# Designing a helical minibinder against an EXPERA domain protein

The target was an EXPERA domain-containing protein from Myxococcia, and the sequence used may represent a single domain of it. Its binding site spanned helices and loops, mixing charged side chains with aromatic and aliphatic ones.

Target sequence: MSLRKKDIFFVACFSFFAFSSFFSDSWHALGLLEGDGFWPTANRWYGEVAKDYFFLADHQYVRVNTGISGMIYGPFYLVLVYAFVKGKNWIRTPALIYVGAMLHGCTEFLIYEYWIGPPPGNPVVFWLFNGPYWVIPFMLGVRMWKPEPFGTASA

Starting minibinder, 66 residues: PNYLAYRRPLAEKLRPLLDEYLEKLATTTSSEDRRALYRQFRRQAQQEEEEAEREYMEAAARQAAQ

Modelled complex:
């Protein structure tokens, strides 16, 4: 079974998440936010525009999250893309585990950003960059909820 | 003292620190100077957080000794 039209959205989203994990988050996790070059500059730019204190201060909580992104979520996003392109039903359980982990992690991150403070000074930019990491995993959970989300093999 | 009671006064100190950095950044065009401003902000922010954490830990230890 080849890629379904309705799943092109997920392939695009998780390809982008993989790109962000391997390049943006990995550079941040390595302590390179002060560095020279494209990715350190781009990462600082996000923090400056969003006025995202925890990100700019290189808070340990954020570095741990970007490290997990680069080491674990990035590779998993590639597996998701492969499974969506090829229609591999075995991805269902790992995907649902990812959904649970991501929704928990994003809620915890929101608590750090808004209730422990200081909150992002530009919430529009903050949610534009971080909102998809809540919405898209939720949508993946819906997509993977039924057994055999890509259908049963032909008789 | 609980974590929120310590964290709120700290957040009030950190907000102006971030705003000052961003204000200076708005008039700085050199890549090296912009990175130097960022390093200064990061050092100042970490210093404030470390000082506040020490004060919290000392207060918690005093309370536990009572």
């Amino acid at each position: 079974m080849s890629l379904r039209k309705k799943d092109i959205f997920f392939v695009a989203c998780f390809s982008f998440f993989a790109f962000s994990s391997f390049f943006s988050d990995s550079w941040h996790a390595l302590g390179l936010l002060e560095g020279d070059g494209f990715w350190p500059t781009a990462n600082r730019w996000y923090g400056e525009v969003a006025k995202d204190y925890f990100f700019l201060a290189d808070h340990q909580y954020v570095r741990v999250n970007t490290g997990i992104s680069g080491m674990i979520y990035g590779p998993f996003y590639l597996v998701l893309v492969y499974a969506f392109v090829k229609g591999k039903n075995w991805i269902r359980t790992p995907a649902l585990i990812y959904v649970g982990a991501m929704l928990h992690g994003c809620t915890e991150f929101l608590i750090y950003e808004y209730w422990i403070g200081p909150p992002p000074g530009n919430p529009v930019v903050f949610w534009l960059f971080n909102g998809p990491y809540w919405v898209i995993p939720f949508m993946l959970g819906v997509r993977m909820w039924k057994p055999e989300p890509f259908g049963t093999a032909s008789a | 003292p609980n974590y929120l009671a310590y964290r709120r006064p700290l957040a009030e100190k950190l907000r102006p620190l971030l705003d000052e950095y961003l204000e200076k950044l708005a008039t700085t065009t050199s890549s090296e100077d912009r990175r130097a401003l960022y390093r200064q902000f990061r050092r100042q922010a970490q210093q404030e957080e470390e000082e506040a954490e020490r004060e919290y830990m000392e207060a918690a230890a005093r309370q536990a000794a009572q």

Every structure here was predicted, and every verdict on binding was computed from those models rather than measured.

The binder began with two helices against the site. Helix 1 ran past the target's Ile116 to Pro119 loop and its Tyr53, Lys51 and Glu48. Helix 2 faced target residues including Glu34, Asp36, Arg44, Tyr53, Leu56 and Asp58. Each round made replacements in the parent, meaning the best design so far, and was judged against it.

## Round 1: Pro16 to Gln

Binder Pro16, in helix 1, had no stable contact with the target. Replacing it with Gln had a positive predicted effect, and the variant became the parent.

Gln16 also stayed clear of the target, but neighbouring binder Arg15 now rested against target Pro118. Proline lacks the backbone NH that a helix uses for hydrogen bonding, so its removal may have helped this stretch settle against the loop.

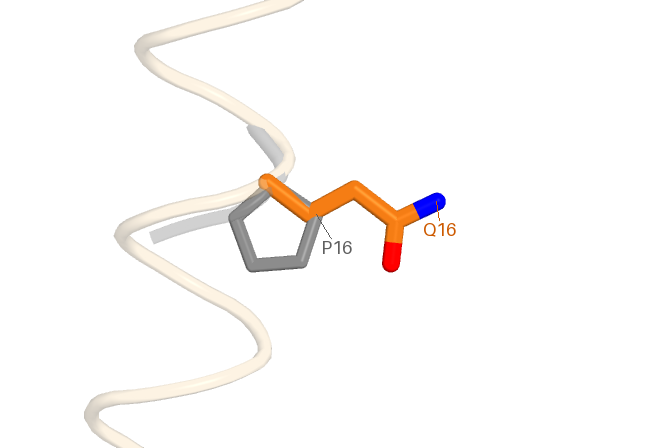
Binder Pro16 to Gln, with the old side chain gray and the new one orange; target residues, blue in the close-ups, are too distant to appear here. These views use one predicted model apiece and draw its polar contacts as dashes; the description keeps to bonds found in a majority of the models.

## Round 2: Leu4 to Pro, Ala11 to Ser, Leu25 to Phe, Arg35 to Glu

In binder helix 1, Leu4 grazed target Trp115 and Ile116, Ala11 met target Pro118, and Leu25 lay against target Glu48. In helix 2, Arg35 touched target Gly35 and Arg44 and formed a salt bridge with target Asp36.

The predicted effect was strongly negative, and the parent was kept. Binder Pro4 made no steady contact, Ser11 only brushed the loop, and Phe25 stayed on target Glu48. Binder Glu35 hydrogen-bonded to the target's Gly35 backbone and paired with its Arg44. Binder Arg39 gained a salt bridge to target Glu34, while binder Arg34 lost its bridge to target Glu48. That loss, or a proline within helix 1, may have outweighed the new pairings.

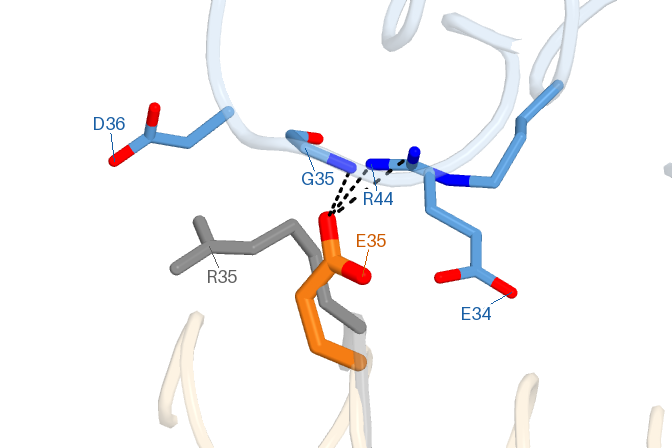
Binder Arg35 to Glu, beside target Glu34, Gly35, Asp36 and Arg44.

## Round 3: Arg7 to Tyr, Ala11 to Gly, Arg15 to Lys, Leu22 to Met

All four positions lay in binder helix 1. Arg7 hydrogen-bonded to the target backbone at Ile116 and Gly117, as Arg15 did at Pro119. Ala11 and Arg15 touched target Pro118, and Leu22 met target Glu48 and Lys51.

This set was discarded after a large negative predicted effect. Binder Tyr7 and Lys15 held no lasting contacts, Gly11 scarcely reached target Pro118, and Met22 retained only target Glu48. The hold on the loop probably weakened, and flexible glycine may also have destabilized the helix.

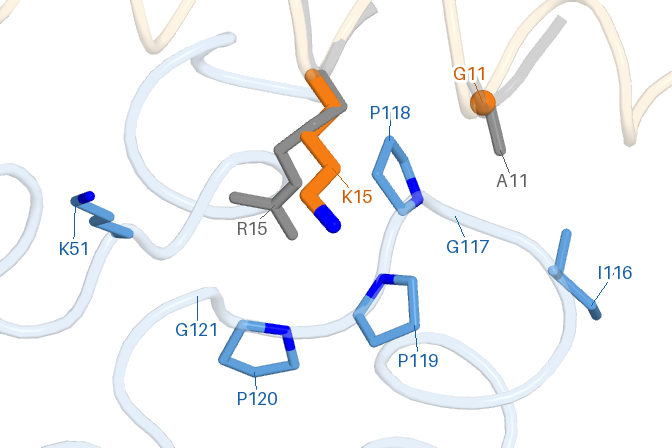
Binder Arg15 to Lys and Ala11 to Gly, with target Lys51 and Ile116 through Gly121.

## Round 4: Tyr21 to Phe, Tyr38 to Ala, Phe41 to Lys, Glu49 to Asp

Binder Tyr21, in helix 1, hydrogen-bonded to target Glu48. In helix 2, Tyr38 nestled among target Leu33, Glu34, Arg44 and Leu56, bonding to the Leu56 backbone. Binder Phe41 covered target Tyr53 and Leu56, and binder Glu49 hydrogen-bonded to target Tyr53 and His59.

The prediction was sharply negative, leaving the parent in place. The variant could not be positioned reliably, so its contacts were unknown. Removing the rings around target Leu56 was a plausible cause, although no replacement was tested alone.

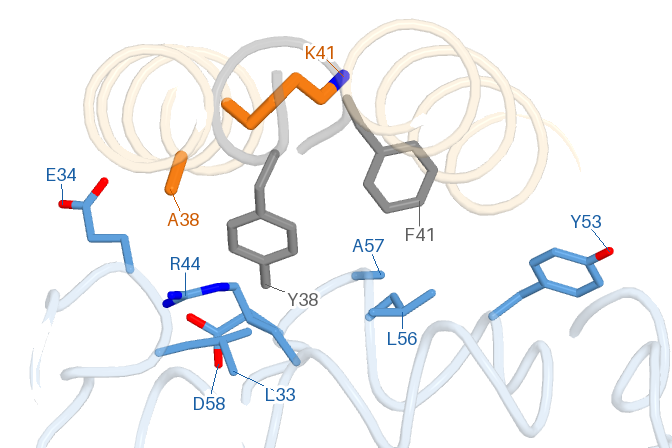
Binder Tyr38 to Ala and Phe41 to Lys, with target residues including Leu33, Arg44, Tyr53 and Leu56.

## Round 5: Glu49 to Trp

Binder Glu49 leaned on target Tyr53 besides hydrogen-bonding to it and to His59. Tryptophan here had a strongly negative predicted effect and was not retained.

The new ring lay against target Ala57, Asp58 and His59 without those hydrogen bonds. Binder Phe41 and Ala45 both left target Tyr53, and binder Arg15 lost its bond to target Pro119. The bulky side chain apparently shifted the binder, showing how one replacement can disturb distant contacts.

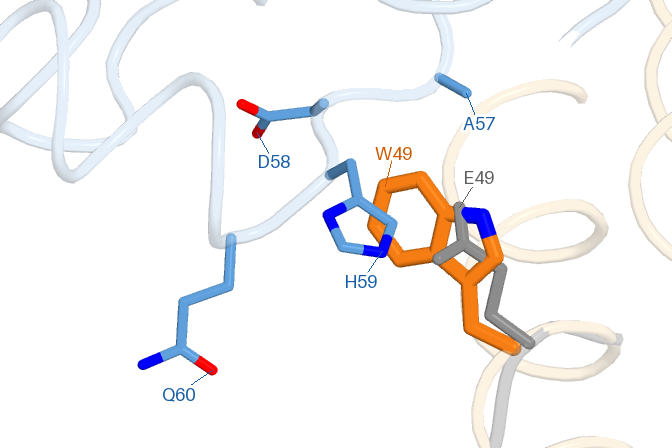
Binder Glu49 to Trp near target Ala57, Asp58, His59 and Gln60, with the old binder laid onto the new pose.

## Round 6: Leu18 to Val, Tyr38 to Gln, Phe41 to Val, Glu49 to Asp

Binder Leu18, in helix 1, sat against target Lys51 and Tyr53. From helix 2, Tyr38 and Phe41 shared target Leu56, while Glu49 reached target Tyr53 and His59.

The parent stood, as the predicted effect was heavily negative. No trustworthy arrangement of the complex emerged. Every new side chain was smaller, so the variant may have failed to fill the space around target Tyr53 and Leu56.

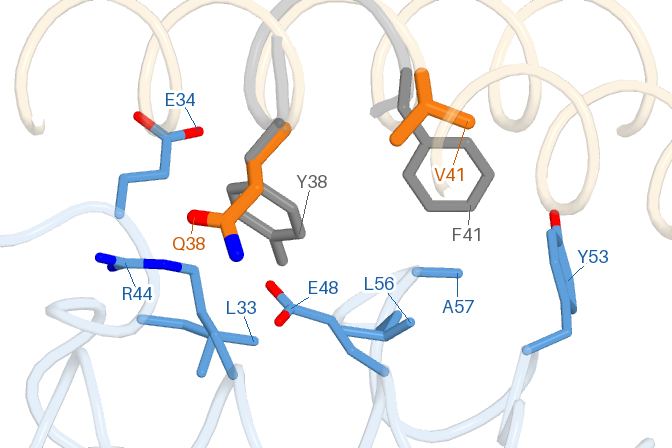
Binder Tyr38 to Gln and Phe41 to Val, laid onto the parent's pose near target Leu33, Arg44, Tyr53 and Leu56.

## Round 7: Arg15 to Gln, Thr29 to Ser, Gln44 to Arg

Binder Arg15 engaged target Pro118 and Pro119. The binder's Thr29, in the connecting loop, and Gln44, in helix 2, had no regular target partners.

The predicted effect was about neutral, and the parent remained. Binder Gln15 only skimmed the prolines, and the other two positions stayed out of contact. The arginine's hydrogen bond therefore seemed dispensable.

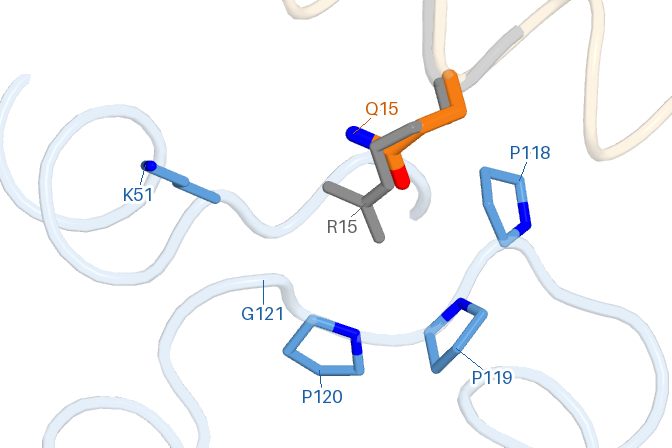
Binder Arg15 to Gln, with target Lys51 and Pro118 through Gly121.

## Round 8: Arg15 to His, Phe41 to Ser, Arg42 to Tyr

Binder Arg15 met the target's proline-rich loop, and Phe41 lay over target Tyr53 and Leu56. Next along helix 2, Arg42 formed salt bridges with target Glu34 and Asp58, though close to the like charge of target Arg63.

A large negative predicted effect ruled out this variant. Its placement was too uncertain for contacts to be read. Losing a hydrophobic ring together with a complementary charge could explain the result.

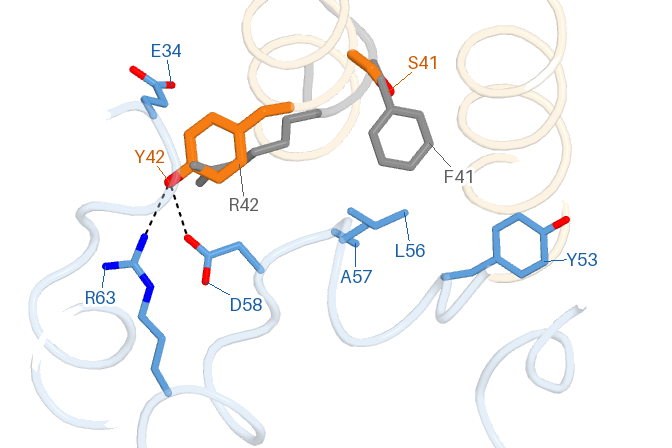
Binder Arg42 to Tyr and Phe41 to Ser, with target residues including Glu34, Tyr53, Leu56 and Asp58.

## Round 9: Leu18 to Val, Arg35 to Met, Phe41 to Tyr

Binder Leu18 and Phe41 both touched target Tyr53, also reaching target Lys51 and Leu56 respectively. Binder Arg35 paired with target Asp36.

The predicted effect came out negative, so the parent was retained. Binder Val18 kept only target Tyr53, Tyr41 kept only target Leu56, and Met35 lay on target Glu34 and Gly35 without a salt bridge. Helix 1 contacts also changed: binder Arg15 left the loop for target Tyr53, which binder Leu14 lost, and binder Asp19 paired with target Lys51. The rearranged interface probably fitted less snugly.

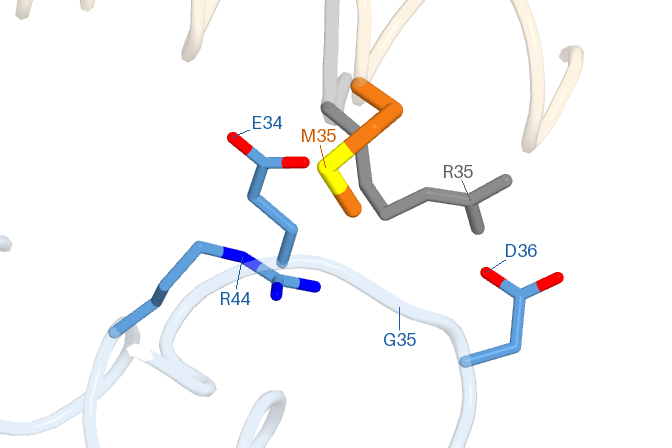
Binder Arg35 to Met, beside target Glu34, Gly35, Asp36 and Arg44.

## Round 10: Arg7 to Leu, Leu25 to Gln, Arg42 to Gln

Binder Arg7 bonded to the target's loop backbone, Leu25 touched target Glu48, and Arg42 bridged target Glu34 and Asp58.

Together the replacements had a negative predicted effect and were dropped. Binder Leu7 still touched target Ile116, but its side chain could not hydrogen-bond. Both glutamines made only glancing contacts, and binder Arg35 slipped off target Arg44. The lost hydrogen bonds and salt bridges likely contributed.

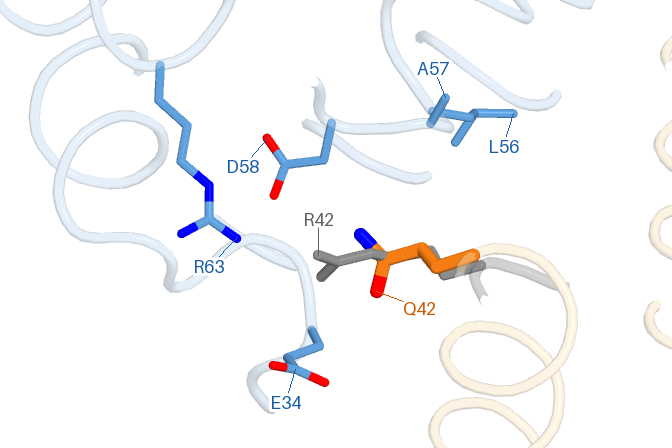
Binder Arg42 to Gln, with target Glu34, Leu56, Ala57, Asp58 and Arg63.

## Round 11: Tyr3 to Phe, Pro9 to Glu, Arg15 to Gln

In binder helix 1, Tyr3 lightly brushed target Ile116, Pro9 had no steady partner, and Arg15 contacted target Pro118 and Pro119.

The predicted effect was positive, and all three replacements entered the parent. Binder Phe3 and Glu9 made no stable contacts, while Gln15 rested on target Pro118 without the backbone bond. These contacts did not explain the gain. Removing another helical proline may have helped, but that change was not isolated.

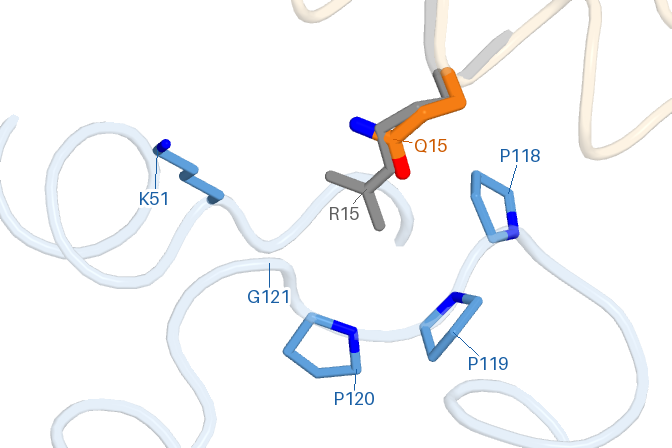
Binder Arg15 to Gln, near target Lys51, Pro118, Pro119 and Pro120.

## Round 12: Leu4 to Ala, Glu23 to Arg, Lys24 to Ala, Leu25 to Val

Of these binder helix 1 residues, only Leu25 consistently touched the target, at Glu48. With a positive predicted effect, this variant became the next parent.

Binder Val25 kept that contact, and Tyr21 now also pressed against target Glu48. Binder Arg7 came to lie against target Trp115 and bonded to its backbone, although binder Arg35 lost its salt bridge to target Asp36. Helix 1 may have seated better, but no single replacement could be credited.

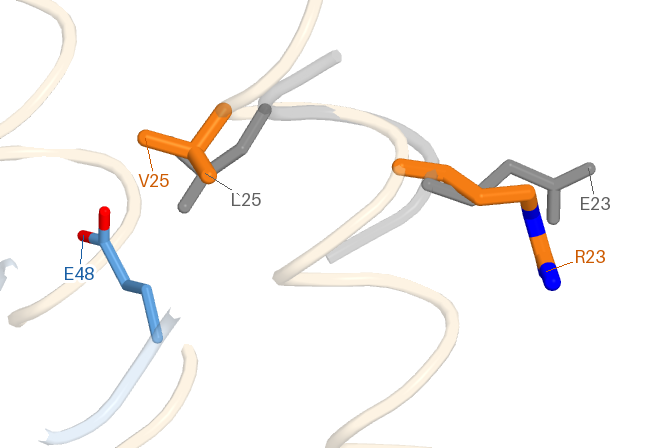
Binder Leu25 to Val and Glu23 to Arg, with target Glu48.

## Round 13: Ala36 to Gln

Binder Ala36, in helix 2, had no persistent target contact. Glutamine left the prediction essentially unchanged and was not adopted.

Gln36 found no partner either, which probably explained the tolerance. Binder Arg42 regained a salt bridge to target Asp58, absent from the current parent, without evident benefit.

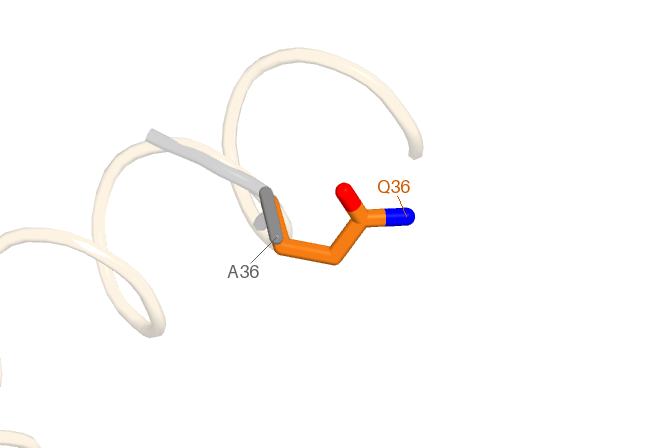
Binder Ala36 to Gln, with no target residue near enough to draw.

## Round 14: Leu18 to Ile, Phe41 to Lys, Arg42 to Glu

Binder Leu18 and Phe41 lay against target Tyr53 and nearby residues, while binder Arg42 paired with target Glu34.

The effect was predicted to be strongly negative, and the parent stayed. No dependable binding position was found. In the parent's arrangement, binder Lys41 would have brought charge to a hydrophobic patch and Glu42 would have faced acidic target residues, both plausible penalties.

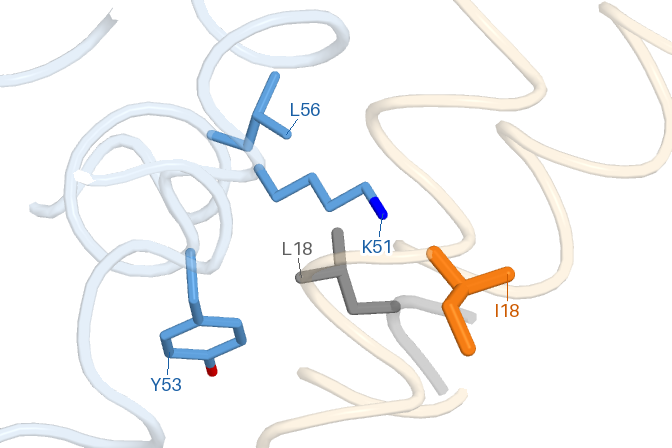
Binder Leu18 to Ile, laid onto the parent's pose beside target Lys51, Tyr53 and Leu56.

## Round 15: Val25 to Tyr, Arg34 to Trp, Tyr38 to Asp, Arg42 to Asn

Binder Val25 touched target Glu48, with which Arg34 of helix 2 formed a salt bridge. Binder Tyr38 sat between target Leu33 and Leu56, and Arg42 paired with target Glu34.

This combination was set aside for its severely negative predicted effect. The model gave no reliable placement, perhaps because both salt-bridging arginines and a well-enclosed ring had gone at once.

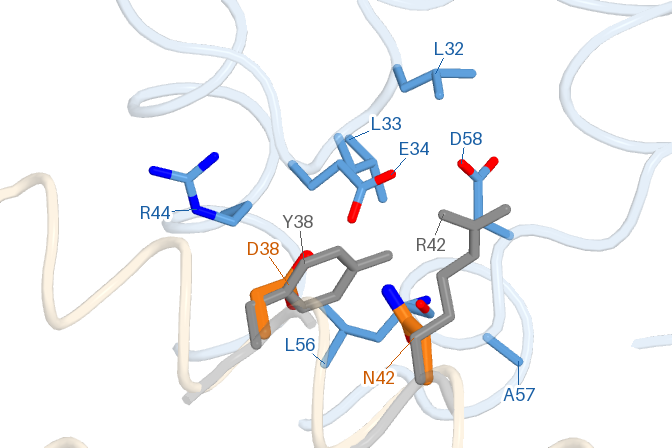
Binder Tyr38 to Asp and Arg42 to Asn, laid onto the parent's pose near target Leu33, Glu34, Arg44, Leu56 and Asp58.

## Round 16: Lys13 to Arg

Binder Lys13, in helix 1, made no sustained target contact. The predicted effect of arginine was roughly neutral, so the parent was kept. Arg13 likewise stayed off the target, and preserving the charge presumably changed little.

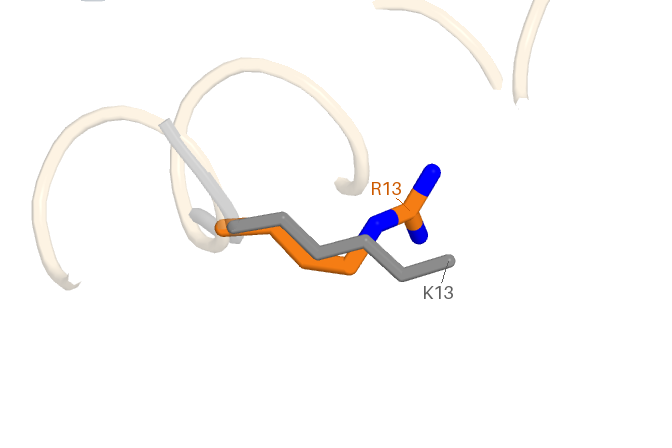
Binder Lys13 to Arg, with no target residue within drawing distance.

## The resulting design

The best design came from round 12, with a confidently predicted interface and a computed standing far above the start. It carried Pro16 to Gln from round 1; Tyr3 to Phe, Pro9 to Glu and Arg15 to Gln from round 11; and Leu4 to Ala, Glu23 to Arg, Lys24 to Ala and Leu25 to Val from round 12.

Final sequence: PNFAAYRRELAEKLQQLLDEYLRAVATTTSSEDRRALYRQFRRQAQQEEEEAEREYMEAAARQAAQ

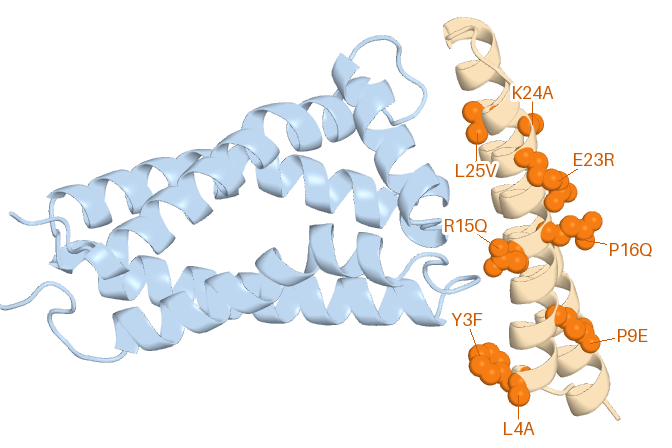
The whole final complex, with the target pale blue, the binder pale orange and side chains that differ from the start as orange spheres.

## What this target wants from a binder

In binder helix 2, the predictions favored keeping aromatic Tyr38 and Phe41 against target Leu56, with Phe41 also covering target Tyr53. Around them they favored polar partners: binder Arg34 for target Glu48, binder Arg42 for target Glu34, and binder Glu49 for target Tyr53 and His59. Of these positions only 49 was changed alone, so the others' importance was inferred from combined replacements.

In helix 1, the favored designs had leucines at 14, 18 and 22 along target Tyr53, Lys51 and Glu48, with a hydrogen-bonding Tyr21 and an aliphatic residue at 25 beside that glutamate. Binder Arg7 supplied a donor to the target's loop backbone, while position 15 accepted Gln.

The predictions favored removing the prolines within helix 1. They disfavored bulky Trp at binder position 49, and combinations that stripped the rings from 38 and 41 or the positive charge from 42.